# A nanobody on the helical face of a plant phosphotransfer protein

The surface covered by this nanobody is a largely helical face of a histidine-containing phosphotransfer protein from flowering plants (Mesangiospermae). Nonpolar side chains form a band across it, bordered by polar and charged groups.

Target sequence: MEYSNLRHRAADMRKSLFDQGYLDEQFYQLEELQDEVSPNFVEEVVTLFFRDSARLISNIEQTLDKCPQDFVKLDAYVHQLKDSSSSIGASRVKNACTLCREYCDEKNLEGCLKLFHKLKREHAVLRQKLGSYFQLLRQVGPMEIATRPSM

Starting nanobody: QVQLVESGGGLVQAGDSLRLSCAASGRGFPYYTVGWFRQALGKEREFVAVIIALGGRTYYTDSVKGRFTISRDNAKNTVYLQMNSLKPEDTAVYYCARLFFDDGLEHVEPSDFDYWGQGTQVTVSS

The two are predicted to dock like this:
Amino acid sequence: MEYSNLRHRAADMRKSLFDQGYLDEQFYQLEELQDEVSPNFVEEVVTLFFRDSARLISNIEQTLDKCPQDFVKLDAYVHQLKDSSSSIGASRVKNACTLCREYCDEKNLEGCLKLFHKLKREHAVLRQKLGSYFQLLRQVGPMEIATRPSM
Amino acid sequence: QVQLVESGGGLVQAGDSLRLSCAASGRGFPYYTVGWFRQALGKEREFVAVIIALGGRTYYTDSVKGRFTISRDNAKNTVYLQMNSLKPEDTAVYYCARLFFDDGLEHVEPSDFDYWGQGTQVTVSS
Repeated sequence: MEYSNLRHRAADMRKSLFDQGYLDEQFYQLEELQDEVSPNFVEEVVTLFFRDSARLISNIEQTLDKCPQDFVKLDAYVHQLKDSSSSIGASRVKNACTLCREYCDEKNLEGCLKLFHKLKREHAVLRQKLGSYFQLLRQVGPMEIATRPSM
Repeated sequence: QVQLVESGGGLVQAGDSLRLSCAASGRGFPYYTVGWFRQALGKEREFVAVIIALGGRTYYTDSVKGRFTISRDNAKNTVYLQMNSLKPEDTAVYYCARLFFDDGLEHVEPSDFDYWGQGTQVTVSS
């Protein structure tokens, strides 16, 4: 496969992520920090996000299992997940967190559980899509990093 | 250029509280891990607390757990250290430091951090 074909596929995939609302403009601001000194910055930050968010999701699950009506603790974990999602532009996950927090404010456990399941689904889908995107970018190589829109 | 400026130190009595602030300049604040370290007279600099990039997860050295709370305000580019129930052994110069991209914080060493503040003195009298 020619490098020019891989570039078009990467650009199309990136565009699709934005068009479908998986990413918002905060992701573009993250890309602007990547340079020749930190050539894998975006992928490294996204990797950290998924590692830390997986721990947050586990903590939420544990809270719901052991202390299901501790809405203060639930809200604190979901708030952290919302903030980190916002920082990388993960808009679908962020929006699910926002709705989950509204149910926590209402002390509506059924609503919290519903939105937590939606949150986990959106998180898993985003992990798969960004994983595929970065795998494609690695096939394009360092030249694609230098020509990313964040330039 | 990155600058870290600590403030909030002072002289207090045992049992008192203090809140330290670390104001950061430069781009990309949400993507930095920020730690507090302290150095007592004649001792090596030691880890106190850290708040990880993005999600704001925190870790503490054993001697301060339950007494100290680290937090961050990404909108103000600031990290805080709330120090409650202060003891004379908490007397030290407190430094904030930042680390880019490290999520492996079980072994937090001063040499892992790339930018340091000038420090703020905390003195706790008995």

All structures and binding outcomes described here are computed, and none has been tested by experiment. Residues are numbered sequentially along each chain, without an antibody numbering scheme.

On the target, the band comprises L30, L33, F41, V45, L48, F49 and I88, and its border includes Q26, E44, R51, D52, R55, Q80, S84 and S87. The nanobody meets this surface with its binding loops, CDR1, CDR2 and CDR3. Each variant is made from the best design so far, called the reference, and compared with it.

## CDR2 and CDR3 along the nonpolar band

The first variant is L54F+F101G. In the starting nanobody, L54 of CDR2 rests on target V45, L48 and F49, while F101 of CDR3 covers target F41, E44 and V45. Computed binding goes up, and the variant becomes the reference.

F54 keeps the leucine's partners and also reaches target S84, S87 and I88. G101 only grazes target L48, but the neighboring binder residue F100, already on target F41, takes over E44 and V45. The larger ring at 54 probably fills its site better while F100 compensates for the lost side chain, although the two mutations cannot be credited separately.

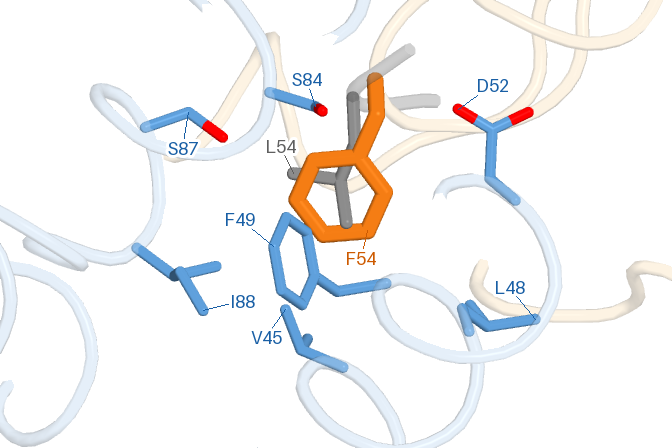
Binder mutation L54F, with the old side chain in gray, the new one in orange, and target residues including V45, F49, S84 and I88 in blue. Each close-up shows one of several predicted models, with close polar atoms joined by dashes; only those that persist from model to model count as bonds in the text.

F54Y+F100W alters both of these rings: F54, lying between target V45 and I88, and F100, lying on target F41, E44 and V45. The modelled interaction gets much weaker. No reliable pose emerges, so the new contacts are unknown. The tyrosine hydroxyl may be costly to bury, the tryptophan may be too bulky, or both.

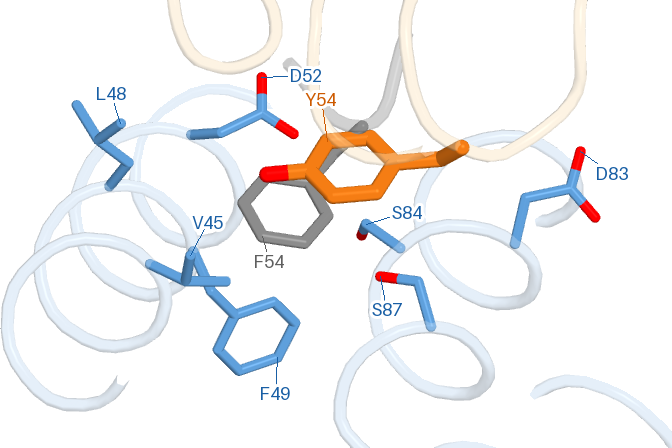
Binder mutation F54Y among target V45, L48, F49, D52 and S84.

F54I+F100M+D103W replaces the same two phenylalanines on the band, together with binder D103, which only brushes target R51. This is a poorer predicted binder, and its placement on the target is uncertain. Loss of ring packing is a plausible cause, but the effect cannot be assigned to any one mutation.

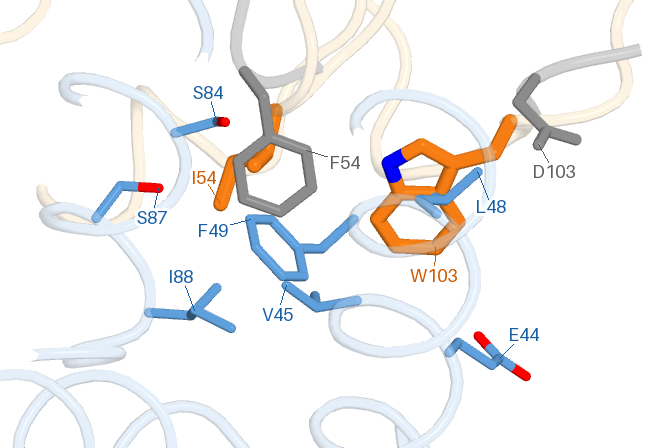
F54I and D103W, with the variant laid onto the reference pose near target E44, V45, L48, F49 and I88.

F100S changes only the ring that covers target F41, E44 and V45. The mutation is expected to hurt. The model gives no dependable arrangement of the complex, but a small polar serine would presumably leave the target's phenylalanine and valine poorly covered.

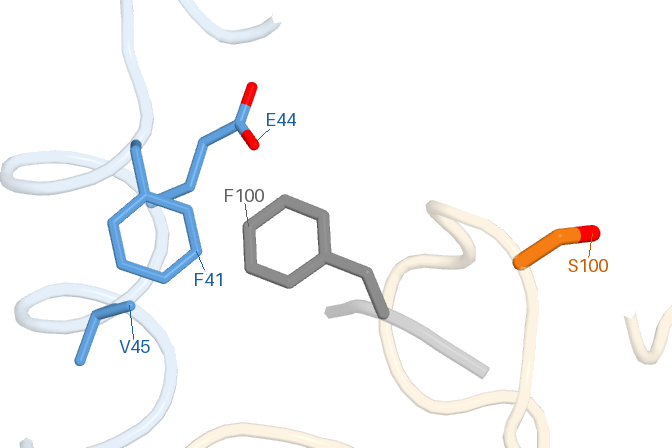
F100S superimposed on the reference pose beside target F41, E44 and V45.

F100Y adds a hydroxyl to that same ring over target F41, E44 and V45. Computed binding goes down sharply, and no pose can be trusted. Since the ring is retained, aromatic character alone appears insufficient here. The hydroxyl may crowd the site or lose contact with water without finding a hydrogen-bond partner.

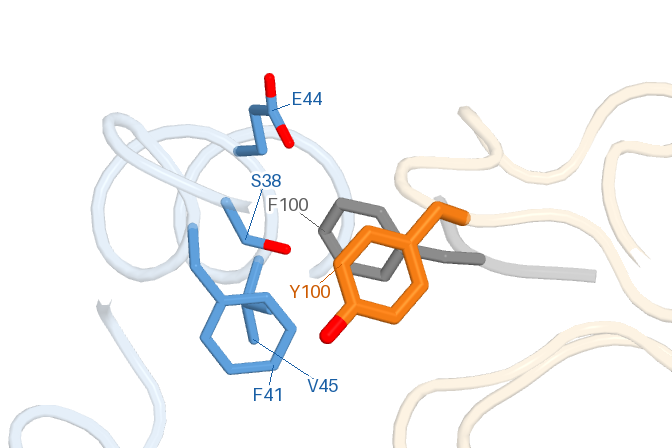
Binder mutation F100Y with target S38, F41, E44 and V45.

G55S+F100S pairs a change at CDR2 residue G55, in marginal contact with target Q80, with removal of the ring on target F41, E44 and V45. The combination is computed to be strongly unfavorable. The loss exceeds that for F100S alone, but without a settled pose, contacts cannot explain the difference. The reference still carries only L54F+F101G.

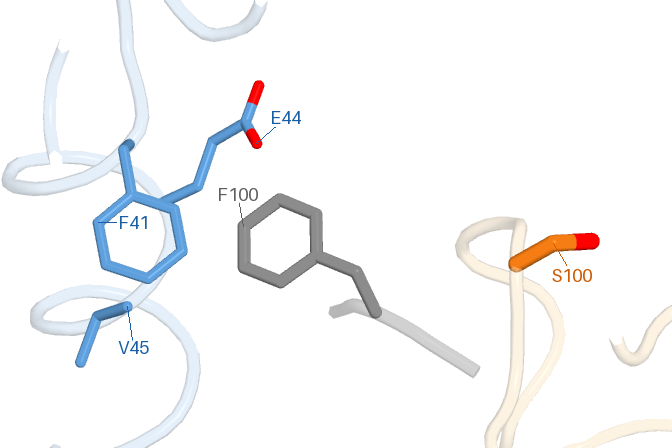
F100S from the G55S+F100S variant, laid onto the reference pose at target F41, E44 and V45.

## CDR1 and the approach to CDR2

P30R+I52L+A53P involves binder residues with little direct part in the interface. P30 lightly touches target S87, and I52 and A53 have no persistent partner on the target. The modelled interaction gets stronger, and all three mutations are carried forward.

The new side chains still do little directly: R30 skims target Q26 and S87, while L52 and P53 make no steady contact. Their neighbors change more. Binder Y32 now meets target F41, F54 exchanges target S87 for D52, and the backbone of binder G55 hydrogen-bonds to that aspartate. This suggests that the loops sit differently, perhaps because proline restricts the CDR2 backbone, though no single mutation is isolated.

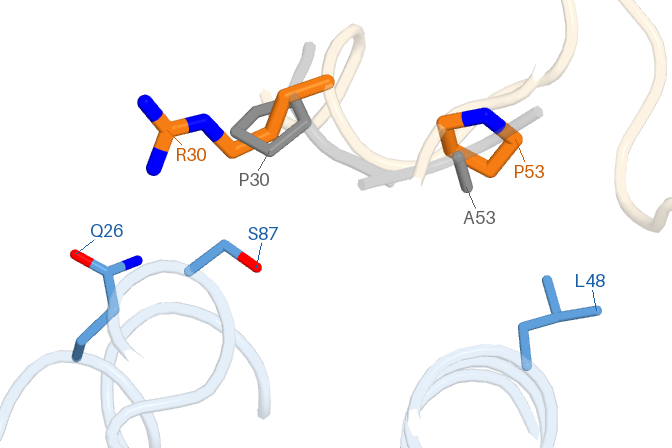
Binder mutations P30R and A53P with target Q26, L48 and S87.

G28D+Y31R lies within CDR1. G28 has only a glancing contact with target L33. Y31 nestles against target L30, L33, F41, V45 and S87, and hydrogen-bonds to target Q26 and the backbone of S87. The variant is a far poorer predicted binder, with no well-defined pose. Arginine probably fits badly because it brings a charge into a mostly nonpolar site, and replacing glycine may also strain the loop.

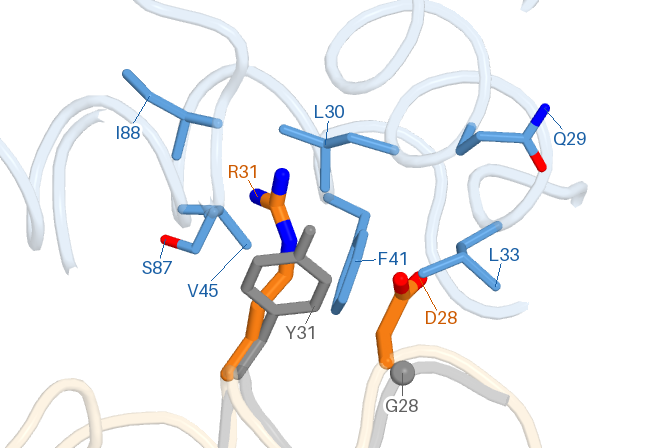
Y31R and G28D overlaid on the reference pose, near target L30, L33, F41, V45 and S87.

R27I+Y31S replaces binder R27, which leans on target L33, and the same tyrosine anchored between target Q26, F41 and S87. Computed binding drops steeply, and the model cannot place the nanobody with confidence. Serine has a hydroxyl but is probably too short to reproduce either the tyrosine's hydrogen bonds or its packing. R27I may share in the loss.

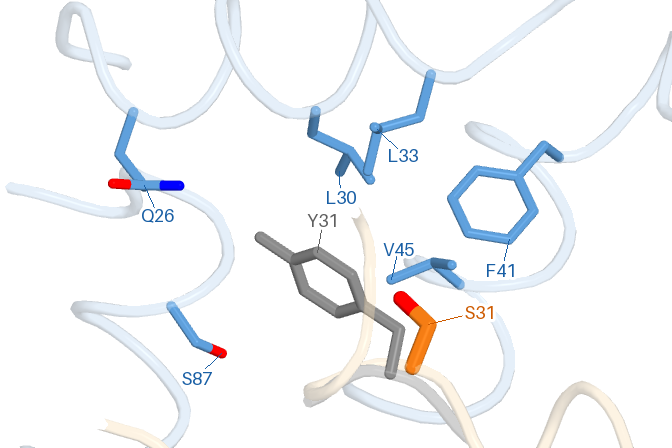
Y31S laid onto the reference pose among target Q26, L30, L33, F41 and S87.

Y31F+F54Y+D102I spans all three loops. In the reference, Y31 hydrogen-bonds to target Q26 and S87, F54 sits among target V45, L48, F49, D52, S84 and I88, and D102 forms a salt bridge with target R51. Together the mutations are expected to hurt badly.

The resulting pose is unreliable, but chemistry suggests several causes. Position 31 loses its hydrogen-bonding hydroxyl, position 54 gains one in largely nonpolar surroundings, and position 102 loses its charge. Both variants containing F54Y fare poorly, although neither tests it alone.

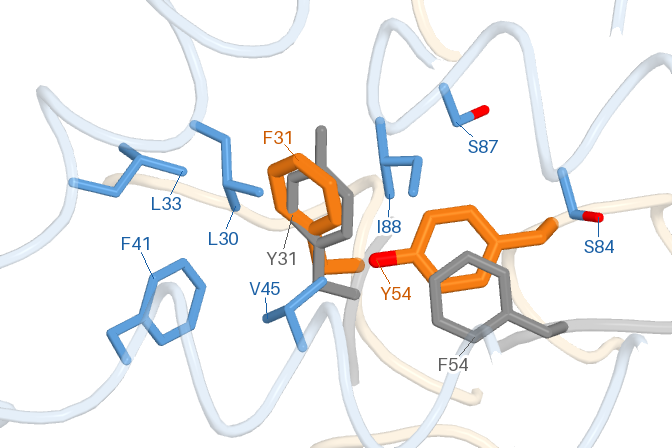
Binder mutations F54Y and Y31F with target L30, L33, F41, V45, S84 and I88.

## The tip of CDR2

F54I changes only the ring held among target V45, L48, F49, D52, S84 and I88. The modelled interaction becomes far weaker. Isoleucine retains target V45, L48 and F49 but loses D52, S84 and I88, and the hydrogen bond from the binder's G55 backbone to target D52 disappears. Hydrophobicity alone seems inadequate: the long, flat ring probably spans the site and helps hold the adjacent backbone in place.

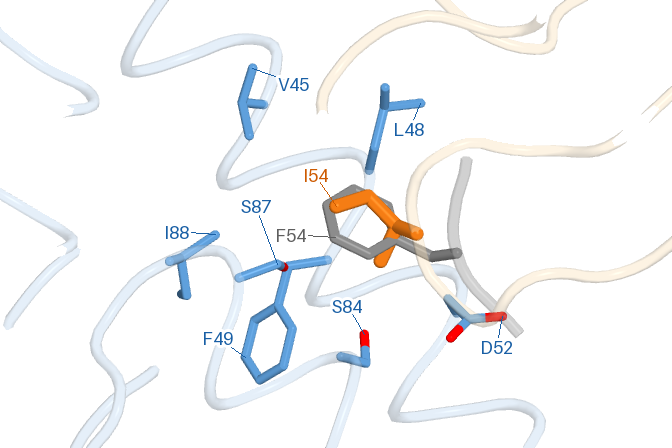
Binder mutation F54I with target V45, L48, F49, D52, S84 and I88.

G55S adds a side chain to the binder glycine whose backbone bonds to target D52. The mutation is computed to be favorable and joins the reference. S55 preserves the backbone bond, adds a side-chain hydrogen bond to target D52, and rests against target L56 and Q80. A small hydroxyl donor appears well matched to the carboxylate at this polar edge.

The same mutation fares badly alongside F100S, in a design lacking P30R+I52L+A53P. Its value may therefore depend on the surrounding loop or on intact packing at position 100.

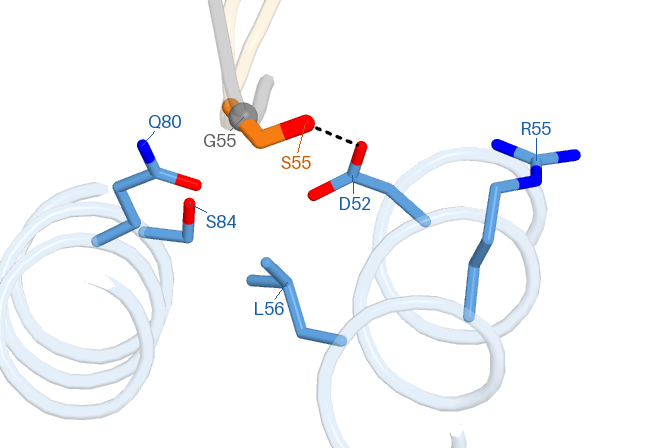
Binder mutation G55S with target D52, R55, L56, Q80 and S84.

## The nonpolar band and its charged border

F100L substitutes an aliphatic side chain for the ring on target F41, E44 and V45. The result is a better predicted binder, which becomes the reference. L100 keeps target F41 and E44 but gives up V45, while binder P53 gains contact with target L48.

A compact nonpolar residue may let the loops settle more closely while still covering F41. That reading fits the results for serine, which is small and polar, and tyrosine, which is large with a polar tip. Methionine and tryptophan appear only alongside other mutations and cannot be judged separately.

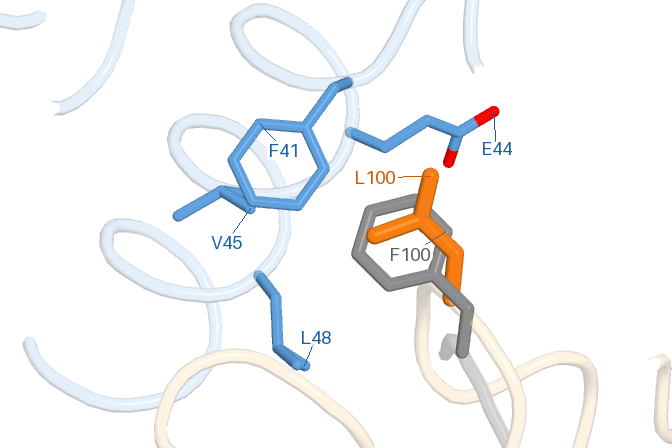
Binder mutation F100L with target F41, E44, V45 and L48.

L52Q+F54L+Y115N alters the ring that reaches from target V45 to I88, plus two peripheral binder residues. L52 just reaches target L48, and Y115 just reaches target V37. Computed binding goes down by a wide margin.

L54 holds only target L48, F49 and S84. Binder Q52 grazes target D52, and N115 has no lasting contact. Binder S55 loses its backbone bond to target D52 and its contact with L56, and binder D102 no longer lies against target R51. A new hydrogen bond from binder R30 to target S87 does not compensate. The resemblance to F54I suggests that the missing ring contributes.

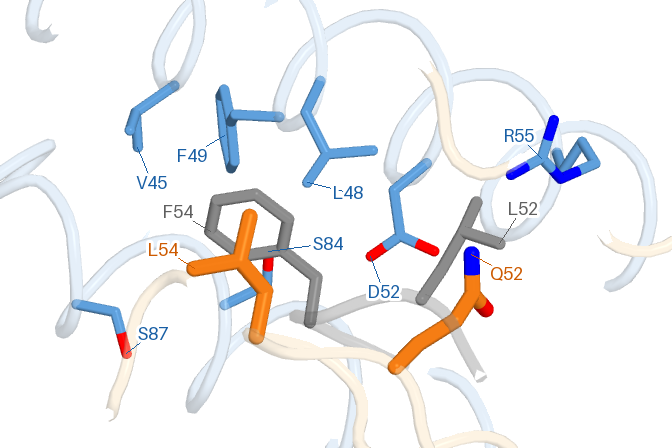
Binder mutations F54L and L52Q with target V45, L48, F49, D52 and S84.

F54L+R57I+G101S changes that ring along with binder R57, which lies against the like-charged target R55, and G101, which skims target E44 and L48. This set is computed to be highly unfavorable.

L54 loses target D52 and I88, I57 meets target L56, and S101 faintly touches target E44. Binder R27 gains a salt bridge to target D35 and a hydrogen bond to the backbone of E32. Neither these gains nor removal of the charge repulsion rescues the variant. Leucine at 54 is again a likely cause, though the other mutations may contribute.

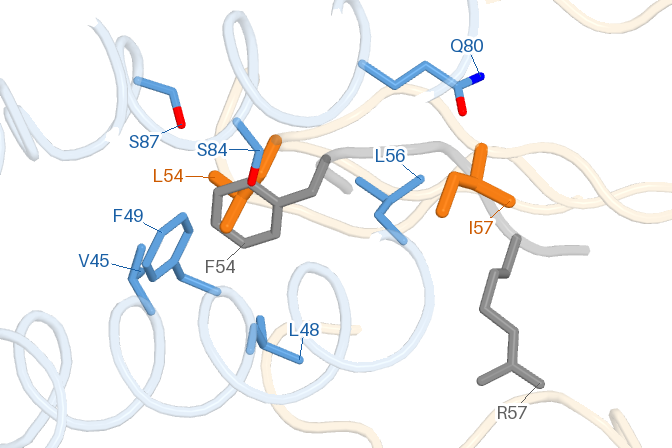
Binder mutations F54L and R57I with target V45, L48, F49, L56 and S84.

## The interface as a whole

The best design carries P30R+I52L+A53P+L54F+G55S+F100L+F101G. It is a far better predicted binder than the starting nanobody, and its interface is modelled with confidence.

Final sequence: QVQLVESGGGLVQAGDSLRLSCAASGRGFRYYTVGWFRQALGKEREFVAVILPFSGRTYYTDSVKGRFTISRDNAKNTVYLQMNSLKPEDTAVYYCARLLGDDGLEHVEPSDFDYWGQGTQVTVSS

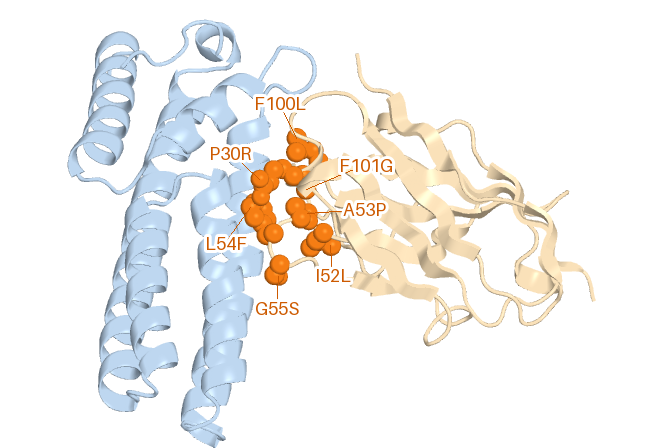
The final complex, with the target in pale blue, the binder in pale orange, and side chains that differ from the start as orange spheres.

The predictions favor a binder with two aromatic anchors. Tyrosine at 31 covers target L30, L33, F41 and V45 while hydrogen-bonding to Q26 and S87, although it is only ever replaced in combination with other mutations. Phenylalanine at 54 spans from target V45 and F49 to S84 and I88. Beside these anchors, the models prefer serine at 55 to bond with target D52, and a compact nonpolar leucine at 100 against target F41.

The favored design also keeps an aspartate at 102 opposite target R51, and carries binder R30, L52 and P53 as a group that seems to position the loops. The predictions argue against aliphatic replacements at 54, serine or tyrosine at 100 and, less certainly, tyrosine at 54 or loss of the tyrosine at 31. Overall, they favor nonpolar side chains shaped to the band, with hydroxyls placed where the target offers a hydrogen-bond partner.